Side-chain replacements in a minibinder against Arabidopsis HCS1

The surface this binder covers consists of an exposed β-strand edge, the side of a neighboring helix, and several loops around them. It belongs to HCS1, the chloroplastic biotin–protein ligase of Arabidopsis thaliana.

Target sequence: AMESDASCSLVLCGKSSVETEVAKGLKNKNSLKLPDNTKVSLILESEAKNLVKDDDNSFNLSLFMNSIITHRFGRFLIWSPRLSSTHDVVSHNFSELPVGSVCVTDIQFKGRGRTKNVWESPKGCLMYSFTLEMEDGRVVPLIQYVVSLAVTEAVKDVCDKKGLPYIDVKIKWPNDLYVNGLKVGGILCTSTYRSKKFNVSVGVGLNVDNGQPTTCLNAVLKGMAPESNLLKREEILGAFFHKFEKFFDLFMDQGFKSLEELYYRTWLHSEQRVIVEDKVEDQVVQNVVTIQGLTSSGYLLAVGDDNQMYELHPDGNSFDFFKGLVRRKI

Starting binder, 94 residues: STIKIRFKIEAQFMEIEIEITVSDPEELAEIFRDLFELAEMYGADELELEVTVSDPELAKEIAELLLKLLEEAGAKDVKVEITDGEVTVRARLF

In the starting model, the binder's second strand pairs with the target strand through backbone hydrogen bonds to target Ser191 and Tyr193. The loop carrying binder Gln12 and Phe13 lies among target Pro141, Pro174 and Tyr299, and the binder's first helix ends against target Gly137 and Arg138.

All structures and outcomes here are computed predictions, and no binding was measured. Each variant is made from the best design so far, called the incumbent, and compared with it.

What does changing binder Asp34 to Ile do to binding?

Result: Nothing notable; predicted binding holds steady. Position 34 is on the first helix, where neither aspartate nor isoleucine keeps a contact with the target. Elsewhere, binder Glu10 gains a salt bridge to target Arg114 while binder Asp45 loses one to target Arg327. The starting design remains the incumbent.

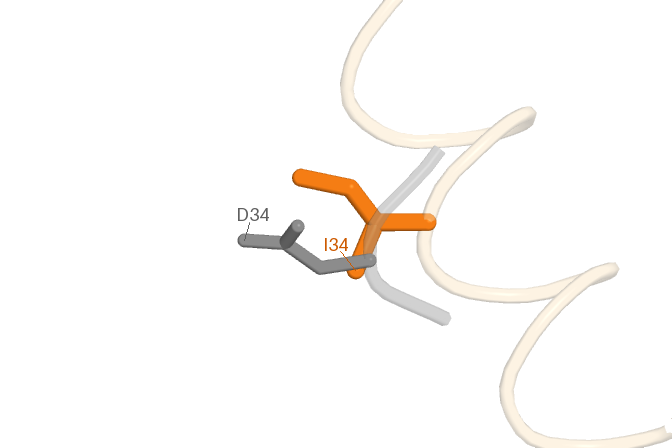
Binder Asp34 to Ile, with the old side chain gray and the new one orange; target residues, blue in these close-ups, are too distant to appear here. Here and below, any dashes link polar atoms that lie close in one sampled model; a bond that most other predictions lack is treated as absent in the text.

Does the Asp34 to Phe variant gain or lose affinity for the target?

Result: Neither; computed affinity is about the same. Phenylalanine is larger than isoleucine, but it too finds no lasting partner on the target. Hydrophobic character alone seems to add little here, and the replacement is dropped.

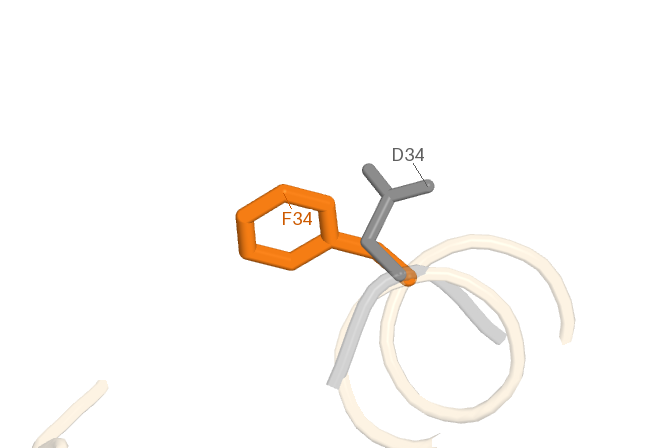
Binder Asp34 to Phe, with no target residue near enough to draw.

Does changing binder Phe94 to Ala damage binding?

Result: It doesn't; modelled binding is stable. The terminal phenylalanine rests against target Arg327, whereas the alanine cannot be placed reliably. That contact appears dispensable, but removing it brings no benefit, so Phe94 stays.

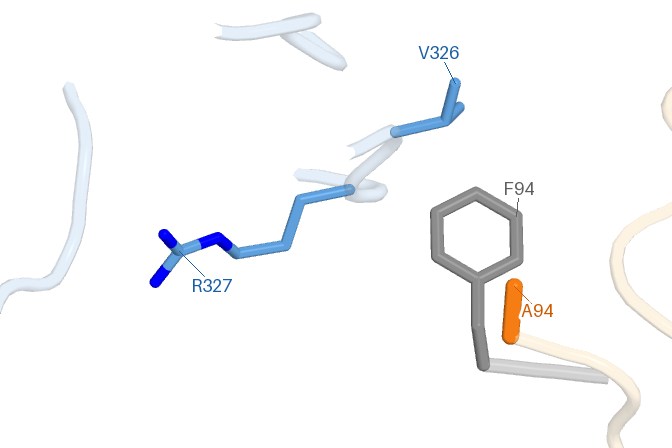
Binder Phe94 to Ala, beside target Val326 and Arg327.

What is the effect on binding of changing binder Asp34 to Trp?

Result: It greatly strengthens predicted binding. Where aspartate has no lasting contact, tryptophan packs against Tyr193 on the target strand. Binder Ile18 also picks up target Phe198 and binder Glu19 packs against target Arg194, although binder Gln12 loses target Pro141.

Since isoleucine and phenylalanine also remove the charge without helping, the likely explanation is reach: the larger indole ring can span the gap from the binder helix to the target's tyrosine. This variant becomes the incumbent.

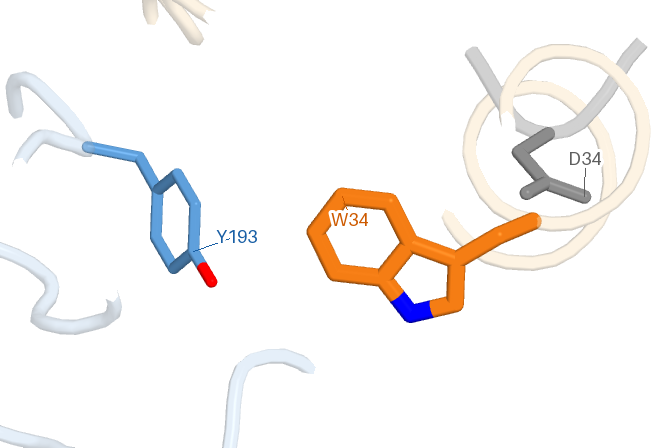
Binder Asp34 to Trp, with target Tyr193.

Is affinity gained or lost on changing binder Arg92 to Gln?

Result: Neither; expected affinity is essentially unchanged. On the binder's fifth strand, neither side chain engages the target consistently, which probably explains why losing the positive charge matters so little. Some contacts shift elsewhere, and the incumbent stands.

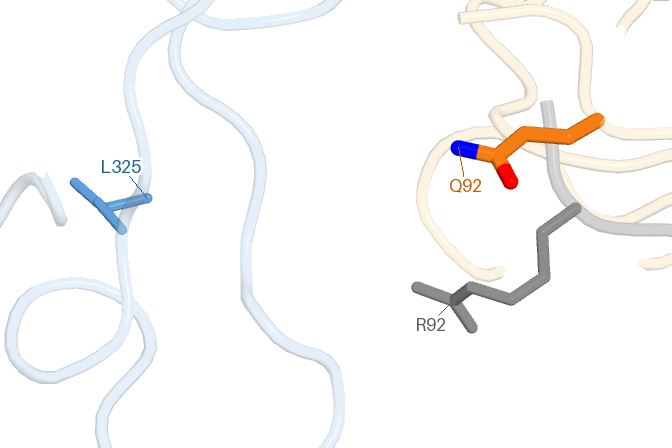
Binder Arg92 to Gln, near target Leu325.

Is binding harmed by changing binder Met41 to Trp?

Result: It isn't; predicted binding improves. Methionine, near the end of the first helix, touches only target Arg138. Tryptophan keeps that packing, hydrogen-bonds to the Arg138 backbone and extends to target Ser296 and Ser297, while its own backbone bonds to target Arg328. Binder Gln12 also regains target Pro141.

An indole offers both a broad face and an NH donor, which plausibly suits a site between loops with exposed backbone. Trp41 joins Trp34 in the incumbent.

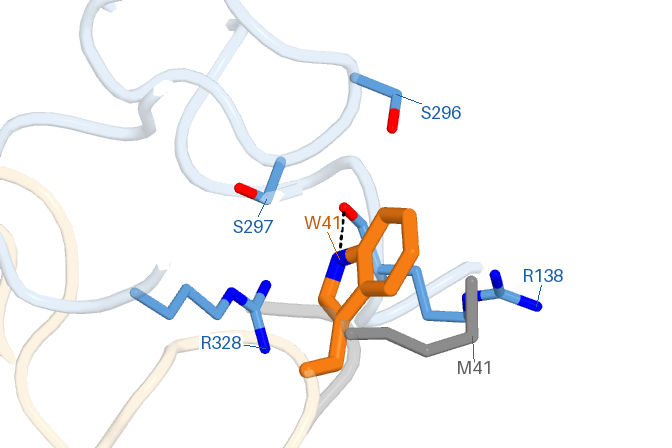
Binder Met41 to Trp, with target Arg138, Ser296, Ser297 and Arg328.

What happens to binding on changing binder Ile16 to Glu?

Result: Predicted binding weakens sharply. In the incumbent, this second-strand isoleucine sits against target Val140, Pro141, Ser191 and Phe198, a largely nonpolar patch. The glutamate has no dependable modelled position, so its contacts cannot be read. The probable cost is stripping water from a carboxylate with no positive partner, on top of losing the hydrophobic packing. Ile16 is retained.

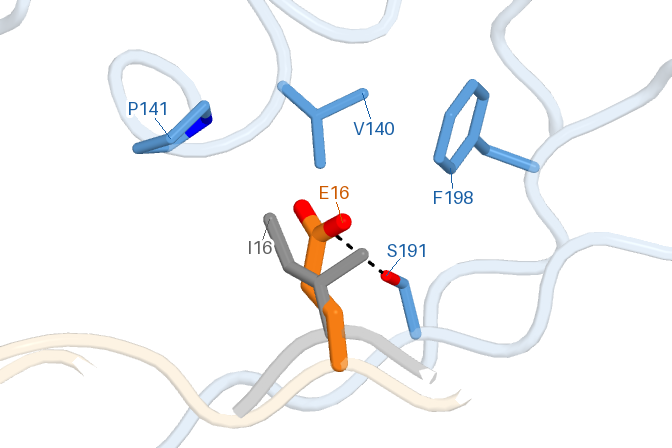
Binder Ile16 to Glu, with target Val140, Pro141, Ser191 and Phe198.

Does a variant combining Glu15 to Asp and Tyr42 to Trp gain or lose affinity?

Result: Neither; modelled affinity stays level. Binder position 15 pairs with target Ser191 through its backbone, and the shorter aspartate preserves that bond. On the first helix, tryptophan repeats tyrosine's packing on target Gly137 and Pro141 and its hydrogen bonds to Gly137 and Tyr299, and adds target Phe198.

Other contacts come and go, including the loss of binder Ile20 against target Tyr193. Both replacements conserve the original chemistry and seem tolerated together, but neither is carried forward.

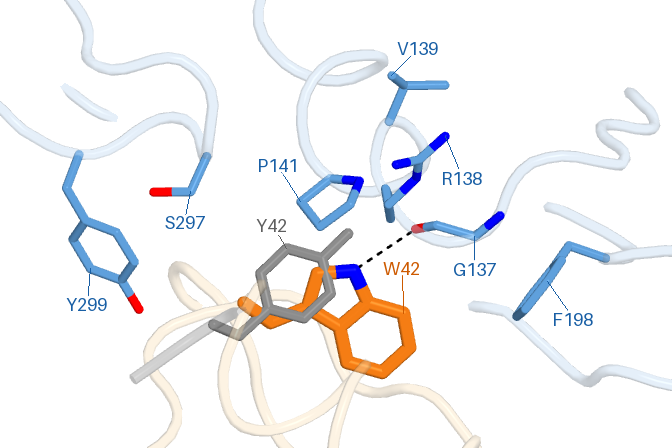
Binder Tyr42 to Trp, with target residues including Gly137, Pro141, Phe198 and Tyr299.

Do the binder replacements Ala11 to Tyr and Gln12 to Tyr together damage binding?

Result: They don't; computed binding is stable. Alanine, on the first strand, touches only target Pro141. Tyr11 extends to target Ser297, Gly298 and Tyr299 and hydrogen-bonds to their backbone, taking over much of the site that Gln12 occupied. Tyr12 keeps target Trp173 and turns toward Pro174 and Phe319.

Meanwhile binder Phe13 loses target Pro174, and binder Met14 loses target Ile143 and Gln144. The rearrangement looks like an even trade, and the incumbent is kept.

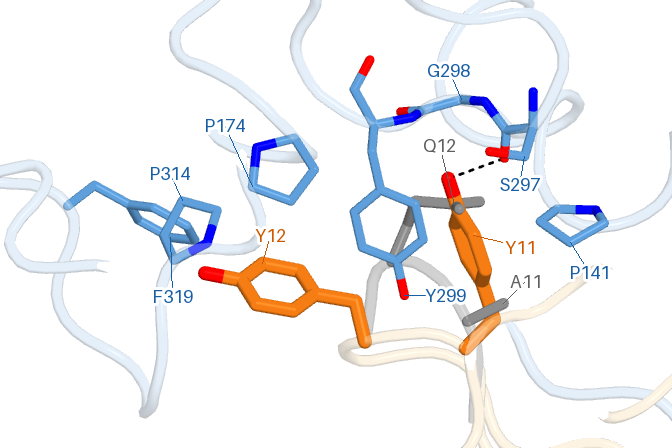
Binder Ala11 to Tyr and Gln12 to Tyr, with target residues including Pro141, Pro174, Ser297, Tyr299 and Phe319.

What does changing binder Ile18 to Glu do to binding?

Result: It is predicted to weaken binding severely. Ile18 shares a face of the second strand with Ile16 and lies against the rings of target Tyr193 and Phe198. The glutamate's placement is uncertain. As at position 16, a charged group is presumably a poor substitute for a hydrocarbon covering nonpolar surface. The replacement is rejected.

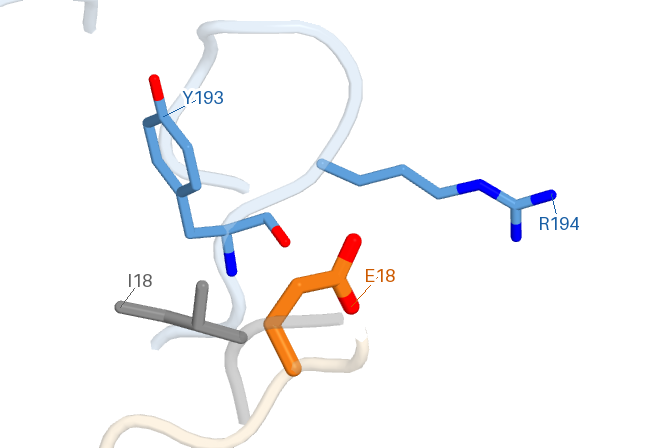
Binder Ile18 to Glu, with the old binder overlaid on the new pose beside target Tyr193 and Arg194.

Does the binder gain or lose affinity with Gln12 to Ile and Glu17 to Trp?

Result: It gains predicted affinity. Isoleucine gives up glutamine's hydrogen bond to the backbone of target Ser297, but keeps the packing on target Pro141, Trp173, Gly298 and Tyr299 and adds Pro174. Its backbone still bonds to target Gln144 and Tyr299. Trp17 preserves the strand pairing with target Ser191 and Tyr193 and lays its side chain on Thr192.

A nonpolar residue may suit the ring-lined pocket around position 12, and the indole may usefully cover the target strand. The replacements arrive together, so neither can take the credit alone. Both enter the incumbent.

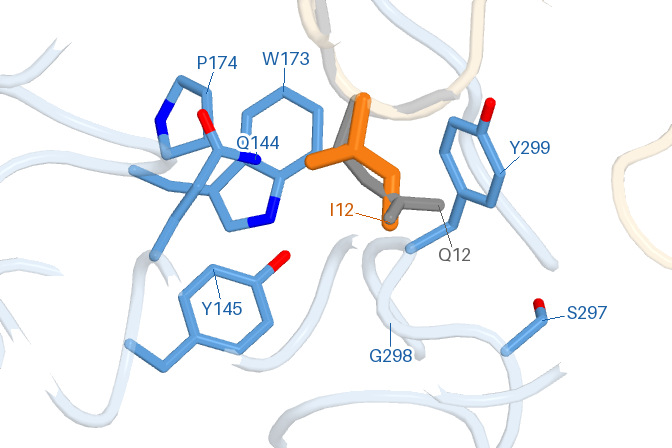
Binder Gln12 to Ile, with target residues including Gln144, Trp173, Pro174 and Tyr299.

Does binding suffer when the binder takes Ile12 to Phe and Trp17 to Phe?

Result: It doesn't; modelled binding holds. Phe12 keeps isoleucine's packing partners and adds target Tyr145, but loses the backbone hydrogen bond to target Tyr299. Phe17 maintains the strand pairing without reaching target Thr192. The pocket apparently accepts a larger nonpolar group, though a gain at one position could mask a loss at the other. Ile12 and Trp17 stay.

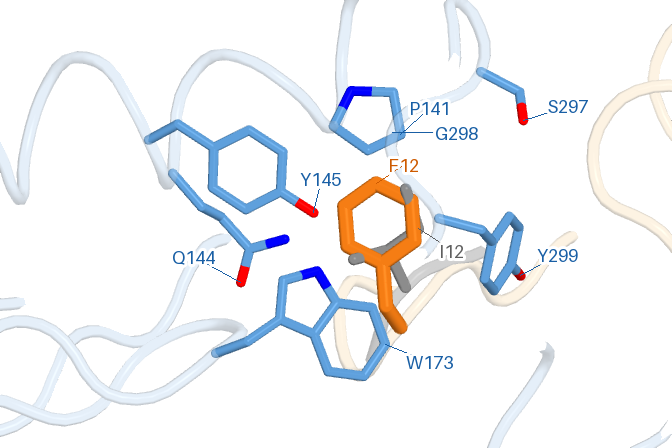
Binder Ile12 to Phe, with target residues including Pro141, Tyr145, Trp173 and Tyr299.

How do the binder replacements Ile12 to Met and Trp41 to Ser affect binding?

Result: They weaken computed binding. Methionine holds most of isoleucine's contacts, exchanging target Pro174 for Tyr145 and Ser297. Serine only grazes target Arg138 and Ser297, losing tryptophan's broad packing and its hydrogen bond to the Arg138 backbone.

Those losses and the earlier benefit of Trp41 make serine the likelier cause, although a contribution from methionine cannot be excluded. Neither replacement is kept.

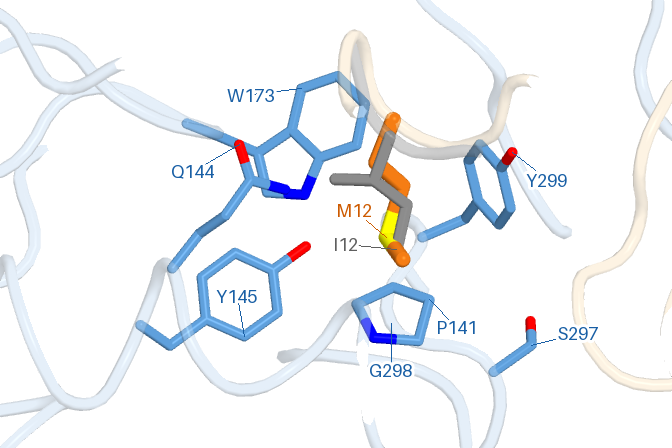
Binder Ile12 to Met, with target residues including Pro141, Tyr145, Trp173 and Ser297.

Does the Ile12 to Asn variant gain or lose affinity for the target?

Result: It is predicted to lose affinity. Asparagine adds hydrogen bonds to target Tyr145 and the backbone of Ser297 and Gly298, but no longer packs against target Trp173 or Pro174. Next door, binder Phe13 loses target Asp315 and Gly316. The new bonds may do little more than replace bonds to water, leaving the lost packing uncompensated. The incumbent keeps Ile12.

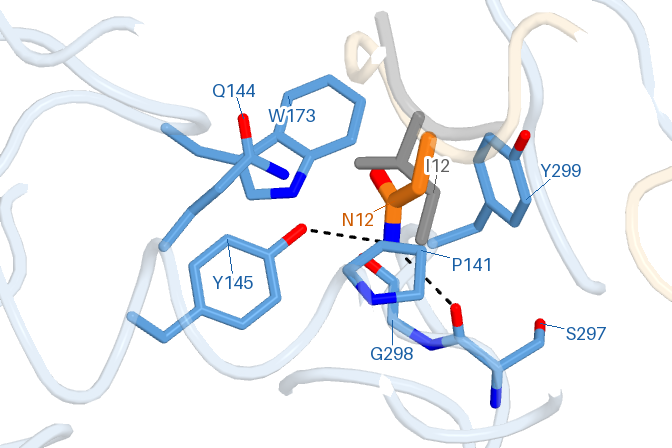
Binder Ile12 to Asn, with target residues including Tyr145, Trp173, Ser297 and Gly298.

The best design overall carries Gln12 to Ile, Glu17 to Trp, Asp34 to Trp and Met41 to Trp. Its interface is modelled with confidence, and its predicted binding is far better than that of the start.

Final sequence: STIKIRFKIEAIFMEIWIEITVSDPEELAEIFRWLFELAEWYGADELELEVTVSDPELAKEIAELLLKLLEEAGAKDVKVEITDGEVTVRARLF

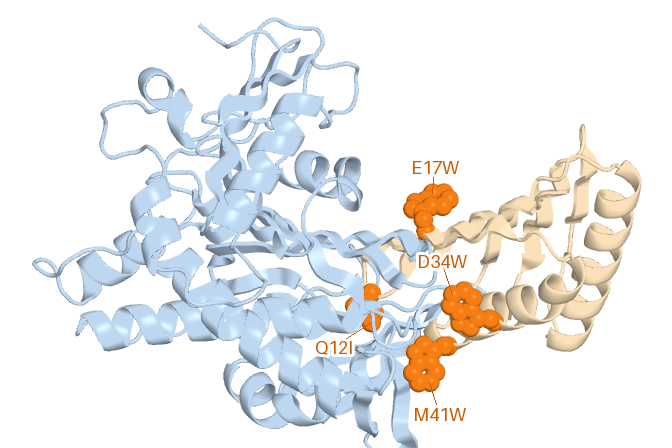
The whole final complex, with the target pale blue, the binder pale orange and the side chains that differ from the start as orange spheres.

For this target, the predictions favor a paired strand with hydrophobic packing alongside it. Binder positions 15, 17 and 19 supply the backbone hydrogen bonds to target Ser191 and Tyr193, and these survive the side-chain changes tried at 15 and 17. On the strand's other face, binder Met14, Ile16 and Ile18 cover the patch around target Val140, Pro141, Tyr193 and Phe198. Positions 16 and 18 are best kept nonpolar, since glutamate at either brings a large predicted loss.

On the binder's first helix, the models favor tryptophan at 34, where it reaches target Tyr193 and, in the final design, Phe198; isoleucine and phenylalanine add nothing there. They also favor tryptophan at 41, spanning from target Arg138 to Ser296 and Ser297, while either tyrosine or tryptophan appears to serve at 42.

In the binder loop, the predictions support a sizeable nonpolar residue such as isoleucine at 12, against target Trp173 and Pro174, with binder Phe13 packed beside it. They argue against a short polar side chain such as asparagine at 12, even when it adds hydrogen bonds, and probably against a small one at 41.